Scientist: The target is a DNA-binding MarR family transcriptional regulator from Alphaproteobacteria.

Target sequence: MTPNHEAVTEESRFLSMAGYLLRRCHQIGVAIFLDECRASDLTPLQFSVLSALDGFGPMDQARIGGVAALDRTTIVVVLTKLEERGLITREPSDKDKRAKIVSITDTGRQILADVMPNVEESQRRLLGPLNVREQAQLIALLGKLAEANNRLSRAPHRLP

Starting minibinder: SSKEEEIKAILEDLIRQLEENGGKEPSPEVKKQIDKAVGLAANGTPAAKKLLEELMDKFDSIMQ

Here is the predicted structure of the unmutated complex.
């Protein structure tokens, strides 16, 4: 472990900022996900949307955005790509014809089941440098930050 | 038709804007334009749909 001294150059200060570290770790997590999950041809956002539909059942586009913490345009693009692959369907709501109810298909559920071991491996690789206690602490602290600052997000998380 | 050519021009312009933005997250205005373009081109000609796919792939790559 290299000692952290205040006498180190000003240029190195940003390297320890939480925002910079979060950006680096996100980029690494995406790279590992894509590497482990390439056979599924899913991006992390596509996986998140399919998982939300599988876990919570059918819901409209706005509710998916809330669960997955994705803005409206990102949701539209993701749903369009998933629909083109036959992994979801969209149906007019019986209660409100302007709303589309999104459902995962049997093909979508099959792809989720097939990729889940690879997603789990991607998380193991990402967190692998940390021991079990450190992994638990990191997840708890990230959750605390995300929950406390949720209203500042362009796409706040909301339960369905 | 002239409507189809207008849709293609919109899609080509949005693709160019994403390329010039250097892989950074697009502005809320550009995101709104992309959302509208998806709606316009979803049932378009094969050529318009191909451009739409290119736009969505670039956007998805930026936003993952």
């Amino acid at each position: 472990m290299t000692p952290n001294h205040e006498a180190v150059t000003e240029e190195s200060r940003f390297l320890s900022m939480a925002g910079y570290l979060l950006r680096r770790c996100h980029q690494i997590g995406v790279a590992i996900f894509l590497d482990e999950c390439r056979a599924s041809d899913l991006t992390p956002l596509q996986f998140s949307v399919l998982s939300a539909l599988d876990g919570f059942g059918p819901m409209d586009q706005a509710r998916i955005g809330g669960v997955a913490a994705l803005d409206r345009t990102t949701i539209v693009v993701v749903l369009t790509k998933l629909e083109e692959r036959g992994l979801i369907t969209r149906e007019p709501s019986d209660k409100d014809k302007r709303a589309k109810i999104v459902s995962i298909t049997d093909t979508g559920r099959q792809i989720l089941a097939d990729v889940m071991p690879n997603v789990e491996e991607s998380q193991r690789r990402l967190l692998g440098p940390l021991n079990v206690r450190e992994q638990a602490q990191l997840i708890a602290l990230l959750g605390k930050l995300a929950e406390a600052n949720n209203r500042l997000s362009r796409a706040p998380h909301r339960l369905p | 038709s002239s409507k189809e050519e207008e849709i293609k021009a919109i899609l080509e312009d949005l693709i160019r804007q994403l390329e010039e933005n250097g892989g950074k997250e697009p502005s809320p205005e550009v995101k709104k334009q992309i959302d509208k373009a998806v709606g316009l081109a979803a049932n378009g000609t094969p050529a318009a749909k191909k451009l739409l796919e290119e736009l969505m792939d670039k956007f998805d790559s930026i936003m993952q």

All structures and binding outcomes here are predictions, with no experimental backing.

The binder's D35, in helix 2, forms a salt bridge with target R72 and rests against T73. What does D35E do to affinity?

Colleague: It sharply reduces predicted affinity, and no reliable complex emerges. The charge is unchanged, so the extra length may fit poorly in this design.

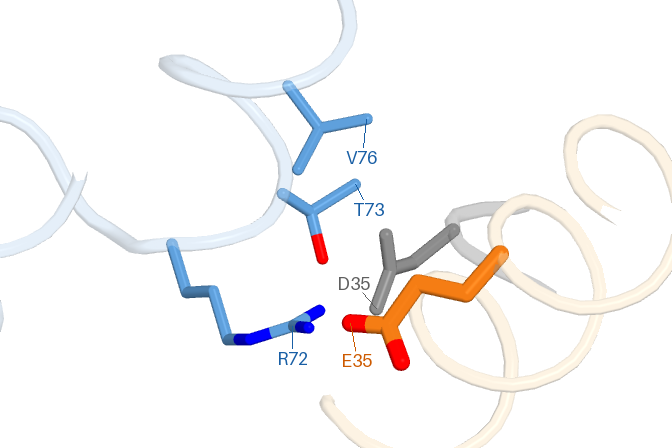
D35E overlaid on the earlier pose, with the old side chain gray, the new one orange and target R72, T73 and V76 blue. Dashes in these pictures mark polar contacts in a single prediction; the text follows the consensus of the predictions, so the two can differ.

Scientist: Binder D60, in helix 3, hydrogen-bonds to target Q46 and pairs with K81. Does D60E outperform the starting design?

Colleague: No, it is predicted to underperform. Its placement is uncertain, so the contacts offer no explanation.

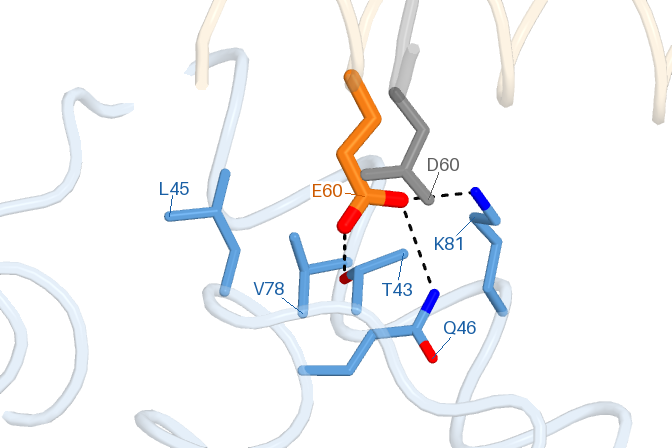
D60E with target T43, Q46 and K81.

Scientist: Binder F59, in helix 3, lies against target T73, T74 and V77. Is F59S affinity-enhancing, affinity-reducing or neutral?

Colleague: Strongly affinity-reducing in the prediction, with no dependable binding mode. Serine is probably too small and polar to cover that patch.

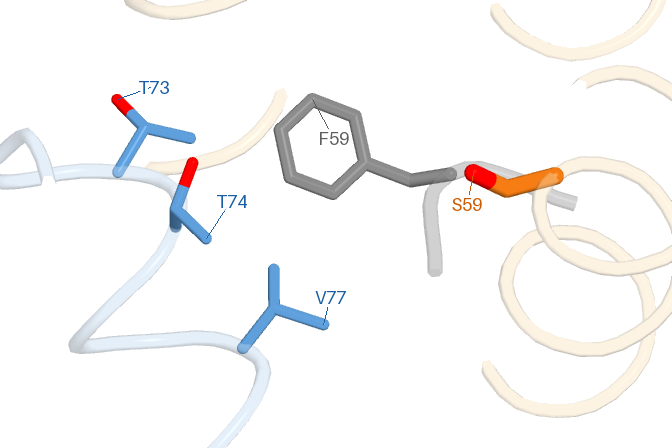
F59S overlaid on the earlier pose, with target T73, T74 and V77.

Scientist: Binder E53, in helix 3, has no consistent target contact. How would you describe the impact of E53N?

Colleague: Positive for predicted binding, so it carries forward. N53 only grazes target E84; removing a negative charge near that glutamate may ease repulsion.

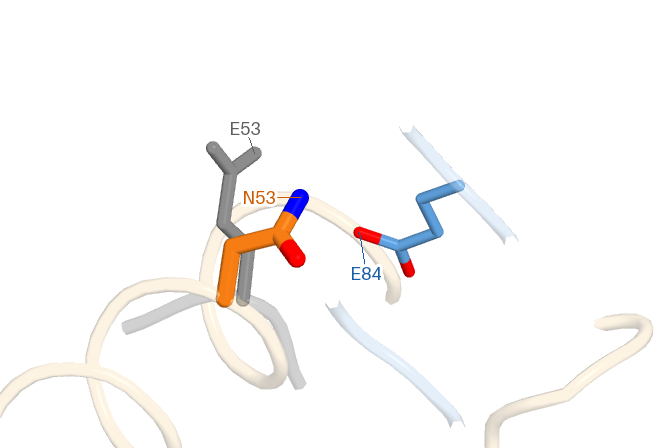
E53N with target E84.

Scientist: With N53 in place, binder D60 hydrogen-bonds to target T43 and Q46. What does D60W do to affinity?

Colleague: It greatly reduces predicted affinity, leaving no convincing complex. Tryptophan is probably too bulky and cannot replace the carboxylate's hydrogen bonds.

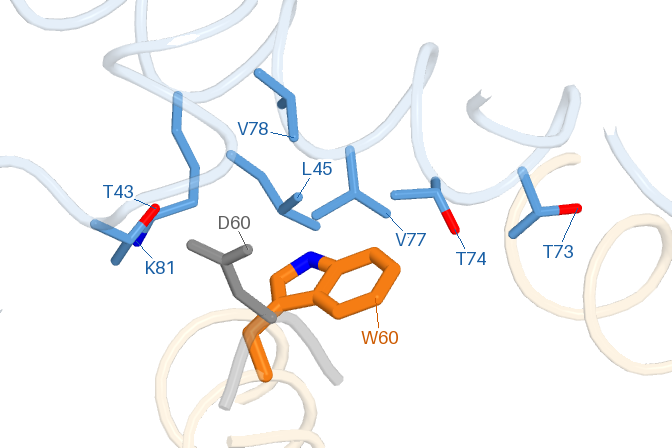
D60W overlaid on the earlier pose, with target T43, L45, V77 and K81.

Scientist: Binder I34, in helix 2, rests on target T73, while binder M63, in helix 3, brushes target L45, D71 and T74. Does I34F+M63N outperform the best design so far?

Colleague: No, it is expected to bind far worse, with no settled placement. Crowding by phenylalanine or the loss of nonpolar methionine could be responsible.

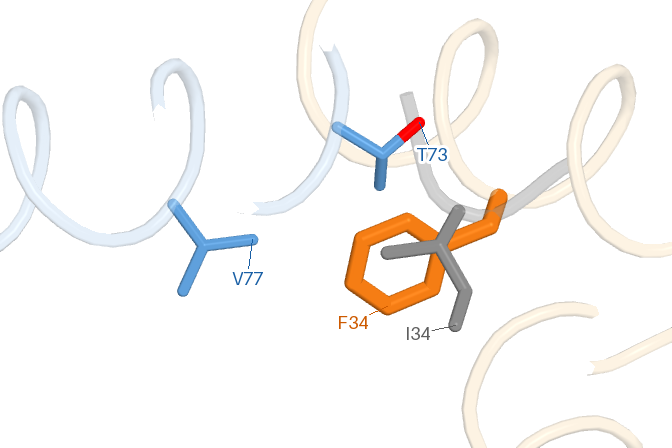
I34F overlaid on the earlier pose, with target T73 and V77.

Scientist: Binder D60 still hydrogen-bonds to target T43 and Q46. How would you classify D60E in the design carrying N53?

Colleague: Strongly affinity-enhancing, as modelled, and it is kept. E60 retains both hydrogen bonds, sits against both partners and adds a salt bridge to target K81. Longer reach probably helps, but the same mutation hurts with E53 present, so the benefit depends on its surroundings.

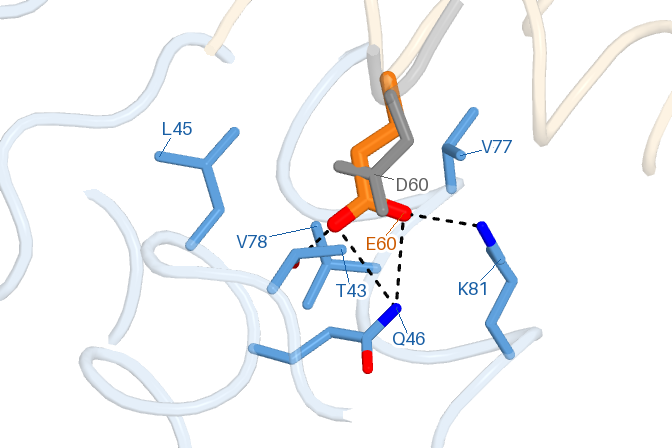
D60E with target T43, Q46 and K81.

Scientist: Binder E60 now links target T43, Q46 and K81. What is the impact of E60T?

Colleague: Very negative for predicted binding. T60 merely skims target T43 and V77, and seems too short for the polar network. A new hydrogen bond from binder N53 to target K81 does not compensate.

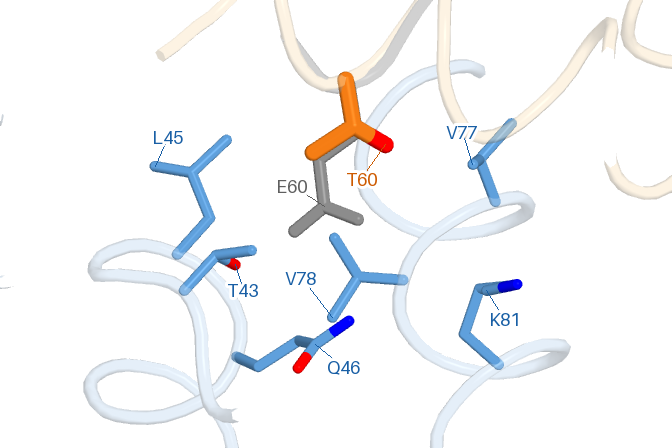
E60T with target T43, Q46, V77 and K81.

Scientist: Binder V38, in helix 2, sits against target V76 and T80, and binder E60 has those same three partners. What does V38I+E60R do to affinity?

Colleague: Predicted affinity falls steeply, and the binder has no reliable placement. Arginine may repel target K81, though the larger isoleucine could also contribute.

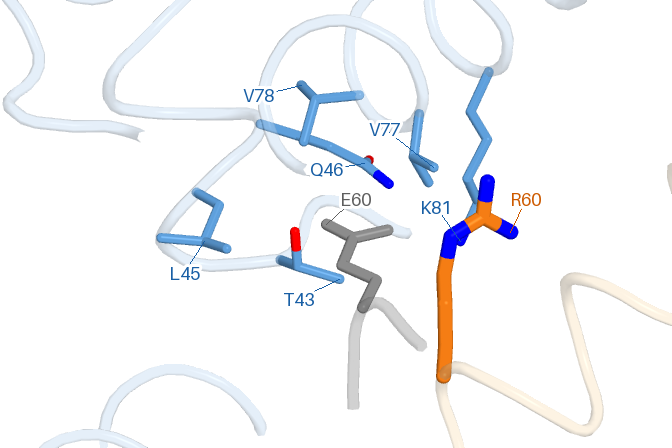
E60R overlaid on the earlier pose, with target T43, Q46 and K81.

Scientist: Binder K31, in helix 2, pairs with target D71 and has a backbone hydrogen bond with T73. The binder's terminal Q64 hydrogen-bonds with target H26 and T43 and touches V30, P44 and L45. Does K31H+Q64Y outperform the best design so far?

Colleague: No, it is predicted to underperform badly, without a well-defined complex. Mostly neutral histidine would probably lose the salt bridge, but the two mutations' effects cannot be separated.

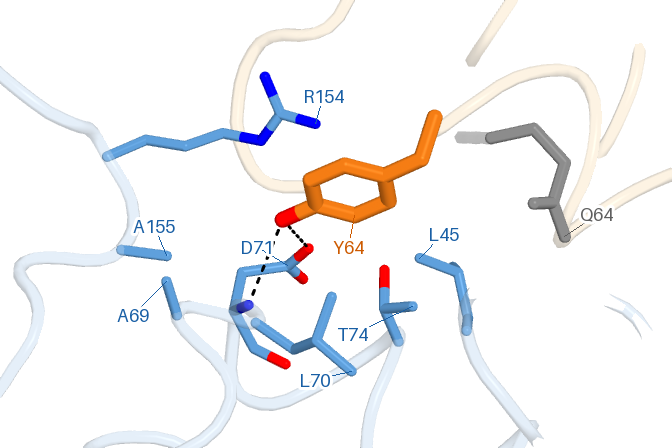
Q64Y with target L45, L70, D71 and T74.

Scientist: Binder D35 pairs with target R72, while binder K58, in helix 3, has no regular target partner. How would you classify D35E+K58L?

Colleague: Affinity-reducing, by prediction. E35 keeps the salt bridge and adds packing and a hydrogen bond to target T73, while L58 stays off the interface. However, binder K31 loses its backbone bond with target T73, and binder E60 its packing against target Q46. Those losses may outweigh the gains, or L58 may itself be costly.

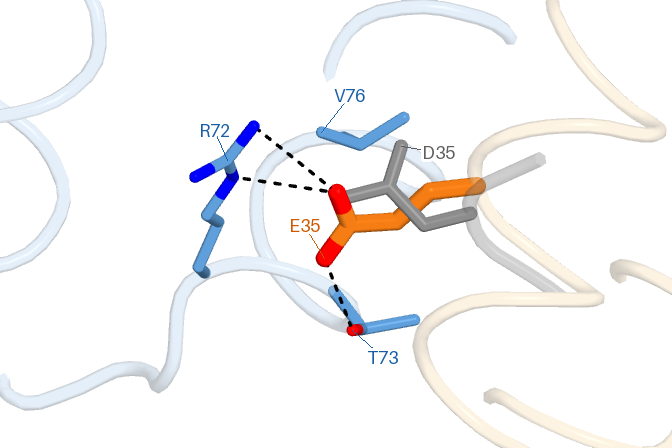
D35E with target R72, T73 and V76.

Scientist: Binder E25, in a loop, pairs with target R154 but lies near the negative D71. How does E25D affect binding?

Colleague: Negligibly, the prediction suggests, so E25 stays. D25 keeps the salt bridge and is no longer close to target D71, so that repulsion is probably minor.

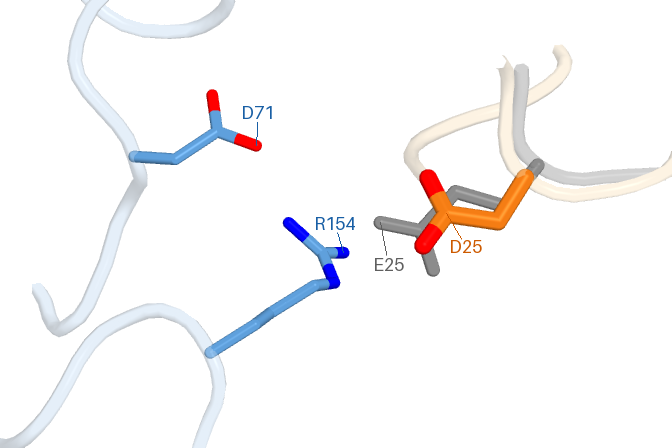
E25D with target D71 and R154.

Scientist: Binder S27 and P28, where the loop enters helix 2, make no lasting target contact. What does S27P+P28A do to affinity?

Colleague: It leaves predicted affinity about the same and is not kept. Neither new residue engages the target, which likely explains the tolerance.

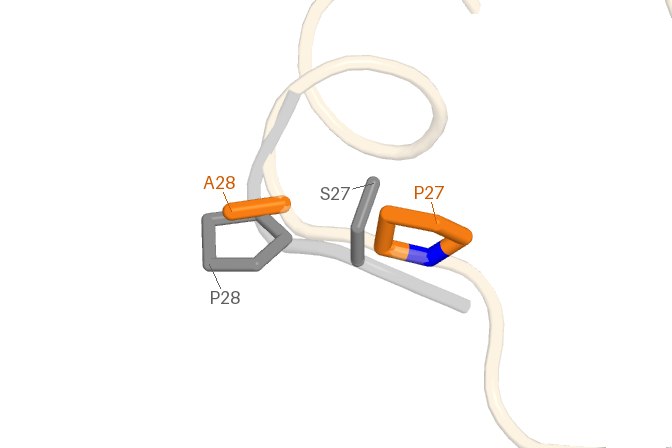
S27P+P28A, with no target residue near enough to draw.

Scientist: Binder D35 still pairs with target R72, and binder A42, also in helix 2, has no stable target contact. Does D35E+A42K outperform the best design so far?

Colleague: Yes, it is predicted to bind better, and both mutations carry forward. E35 keeps the salt bridge, hydrogen-bonds to target T73 and lies against R72, T73 and V76. That broader contact may help, although binder K31 loses its backbone bond with target T73. Binder K42 sits near the similarly charged target R90, which does not explain a gain. D35E fares worse in the other two mutants, and neither mutation can take the credit alone.

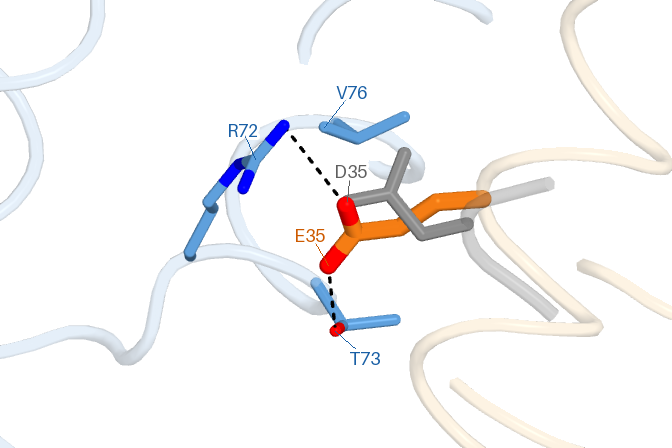
D35E with target R72, T73 and V76.

Scientist: Binder M56, in helix 3, covers target V77, T80 and K81. Binder Q64 touches target L45 and has a backbone hydrogen bond with H26. What is the impact of M56T+Q64Y?

Colleague: Strongly negative for computed binding. T56 touches target V77 and hydrogen-bonds to K81. Y64 keeps the old contacts, adds target L70 and T74, and hydrogen-bonds to D71. Lost methionine packing may outweigh these additions, but both mutants containing Y64 do poorly, so it could share the blame.

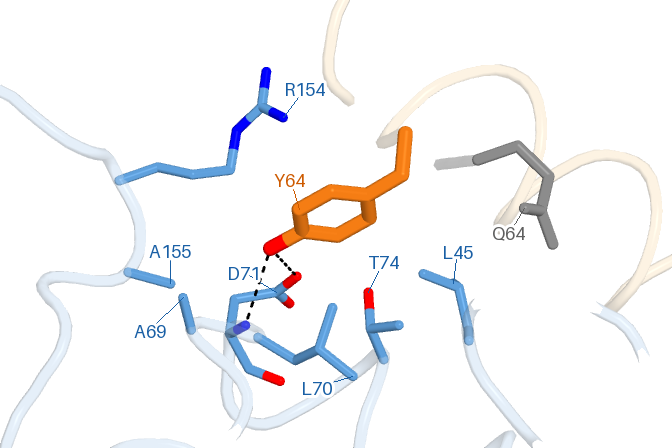
Q64Y with target L45, L70, D71 and T74.

Scientist: Binder D57, in helix 3, forms a salt bridge with target K81. What does D57S do to affinity?

Colleague: Predicted affinity hardly changes, and D57 stays. Serine hydrogen-bonds to target K81, apparently an adequate substitute, and binder Q64 gains contact with target P44.

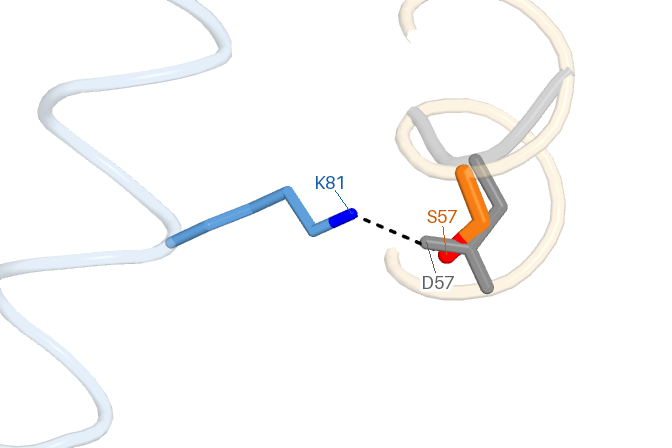
D57S with target K81.

Scientist: Starting from that same salt bridge, does D57L outperform the best design so far?

Colleague: No, predicted binding is far weaker, with no trustworthy placement. Unlike aspartate or serine, leucine offers target K81 no polar partner, which may be the reason.

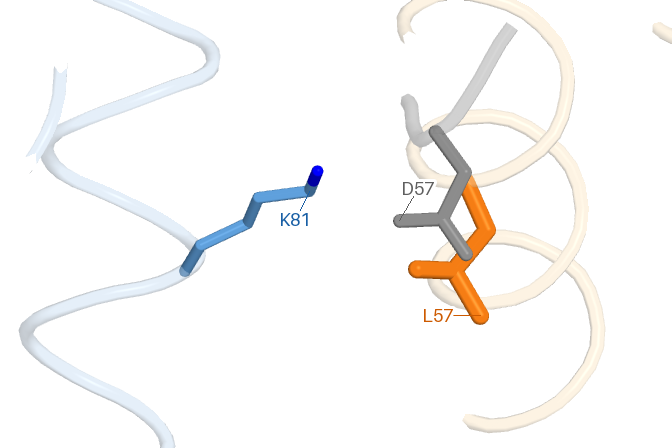
D57L overlaid on the earlier pose, with target K81.

Scientist: Binder I7, in helix 1, has no persistent target contact. How would you classify I7T?

Colleague: Neutral in the prediction, and it is not kept. T7 also stays off the interface, which probably explains the result.

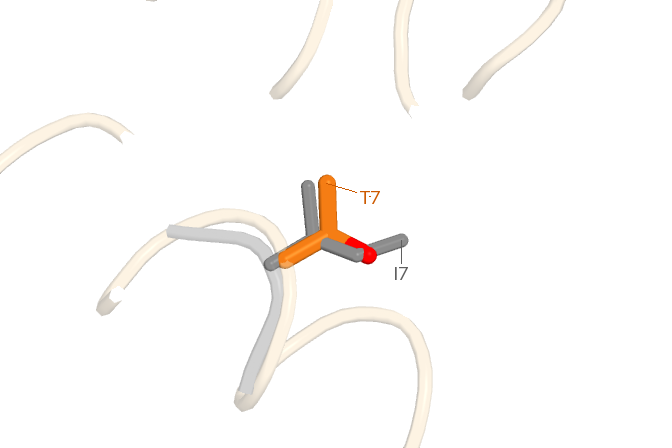
I7T, with no target residue near enough to draw.

Scientist: Which design is best overall?

Colleague: The one carrying D35E+A42K+E53N+D60E. It is predicted to bind far better than the start, with a confidently modelled interface.

Its sequence: SSKEEEIKAILEDLIRQLEENGGKEPSPEVKKQIEKAVGLAKNGTPAAKKLLNELMDKFESIMQ

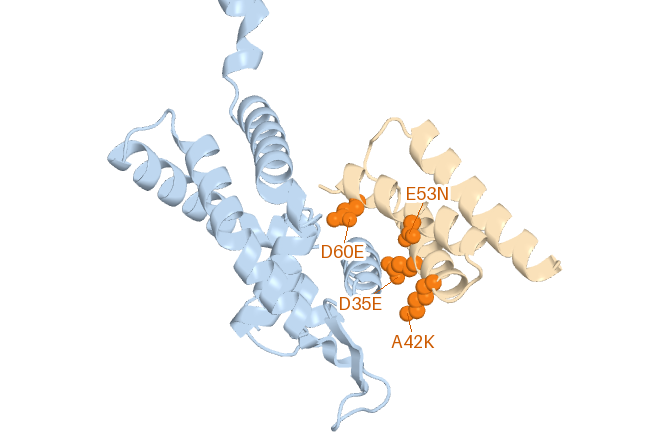
The final complex, with the target pale blue, the binder pale orange and side chains that differ from the start as orange spheres.

Scientist: What does this target want from a binder?

Colleague: The predictions favor a nonpolar center on helices 2 and 3, with binder I34, V38, M56 and F59 covering the target helix from T73 to K81. Around it they favor complementary charges: binder E25 for target R154, binder K31 for target D71, and an acid at binder position 35 for target R72. Glutamate there comes out ahead only alongside K42.

With neutral asparagine at binder position 53, they strongly favor glutamate at 60, reaching target T43, Q46 and K81. Binder position 57 suits a small polar partner for that lysine, and Q64 is retained beside target H26 and L45.

They disfavor serine at binder position 59, leucine at 57, and threonine or tryptophan at 60. They also argue against I34F+M63N, V38I+E60R, K31H+Q64Y, D35E+K58L and M56T+Q64Y, each judged as a pair.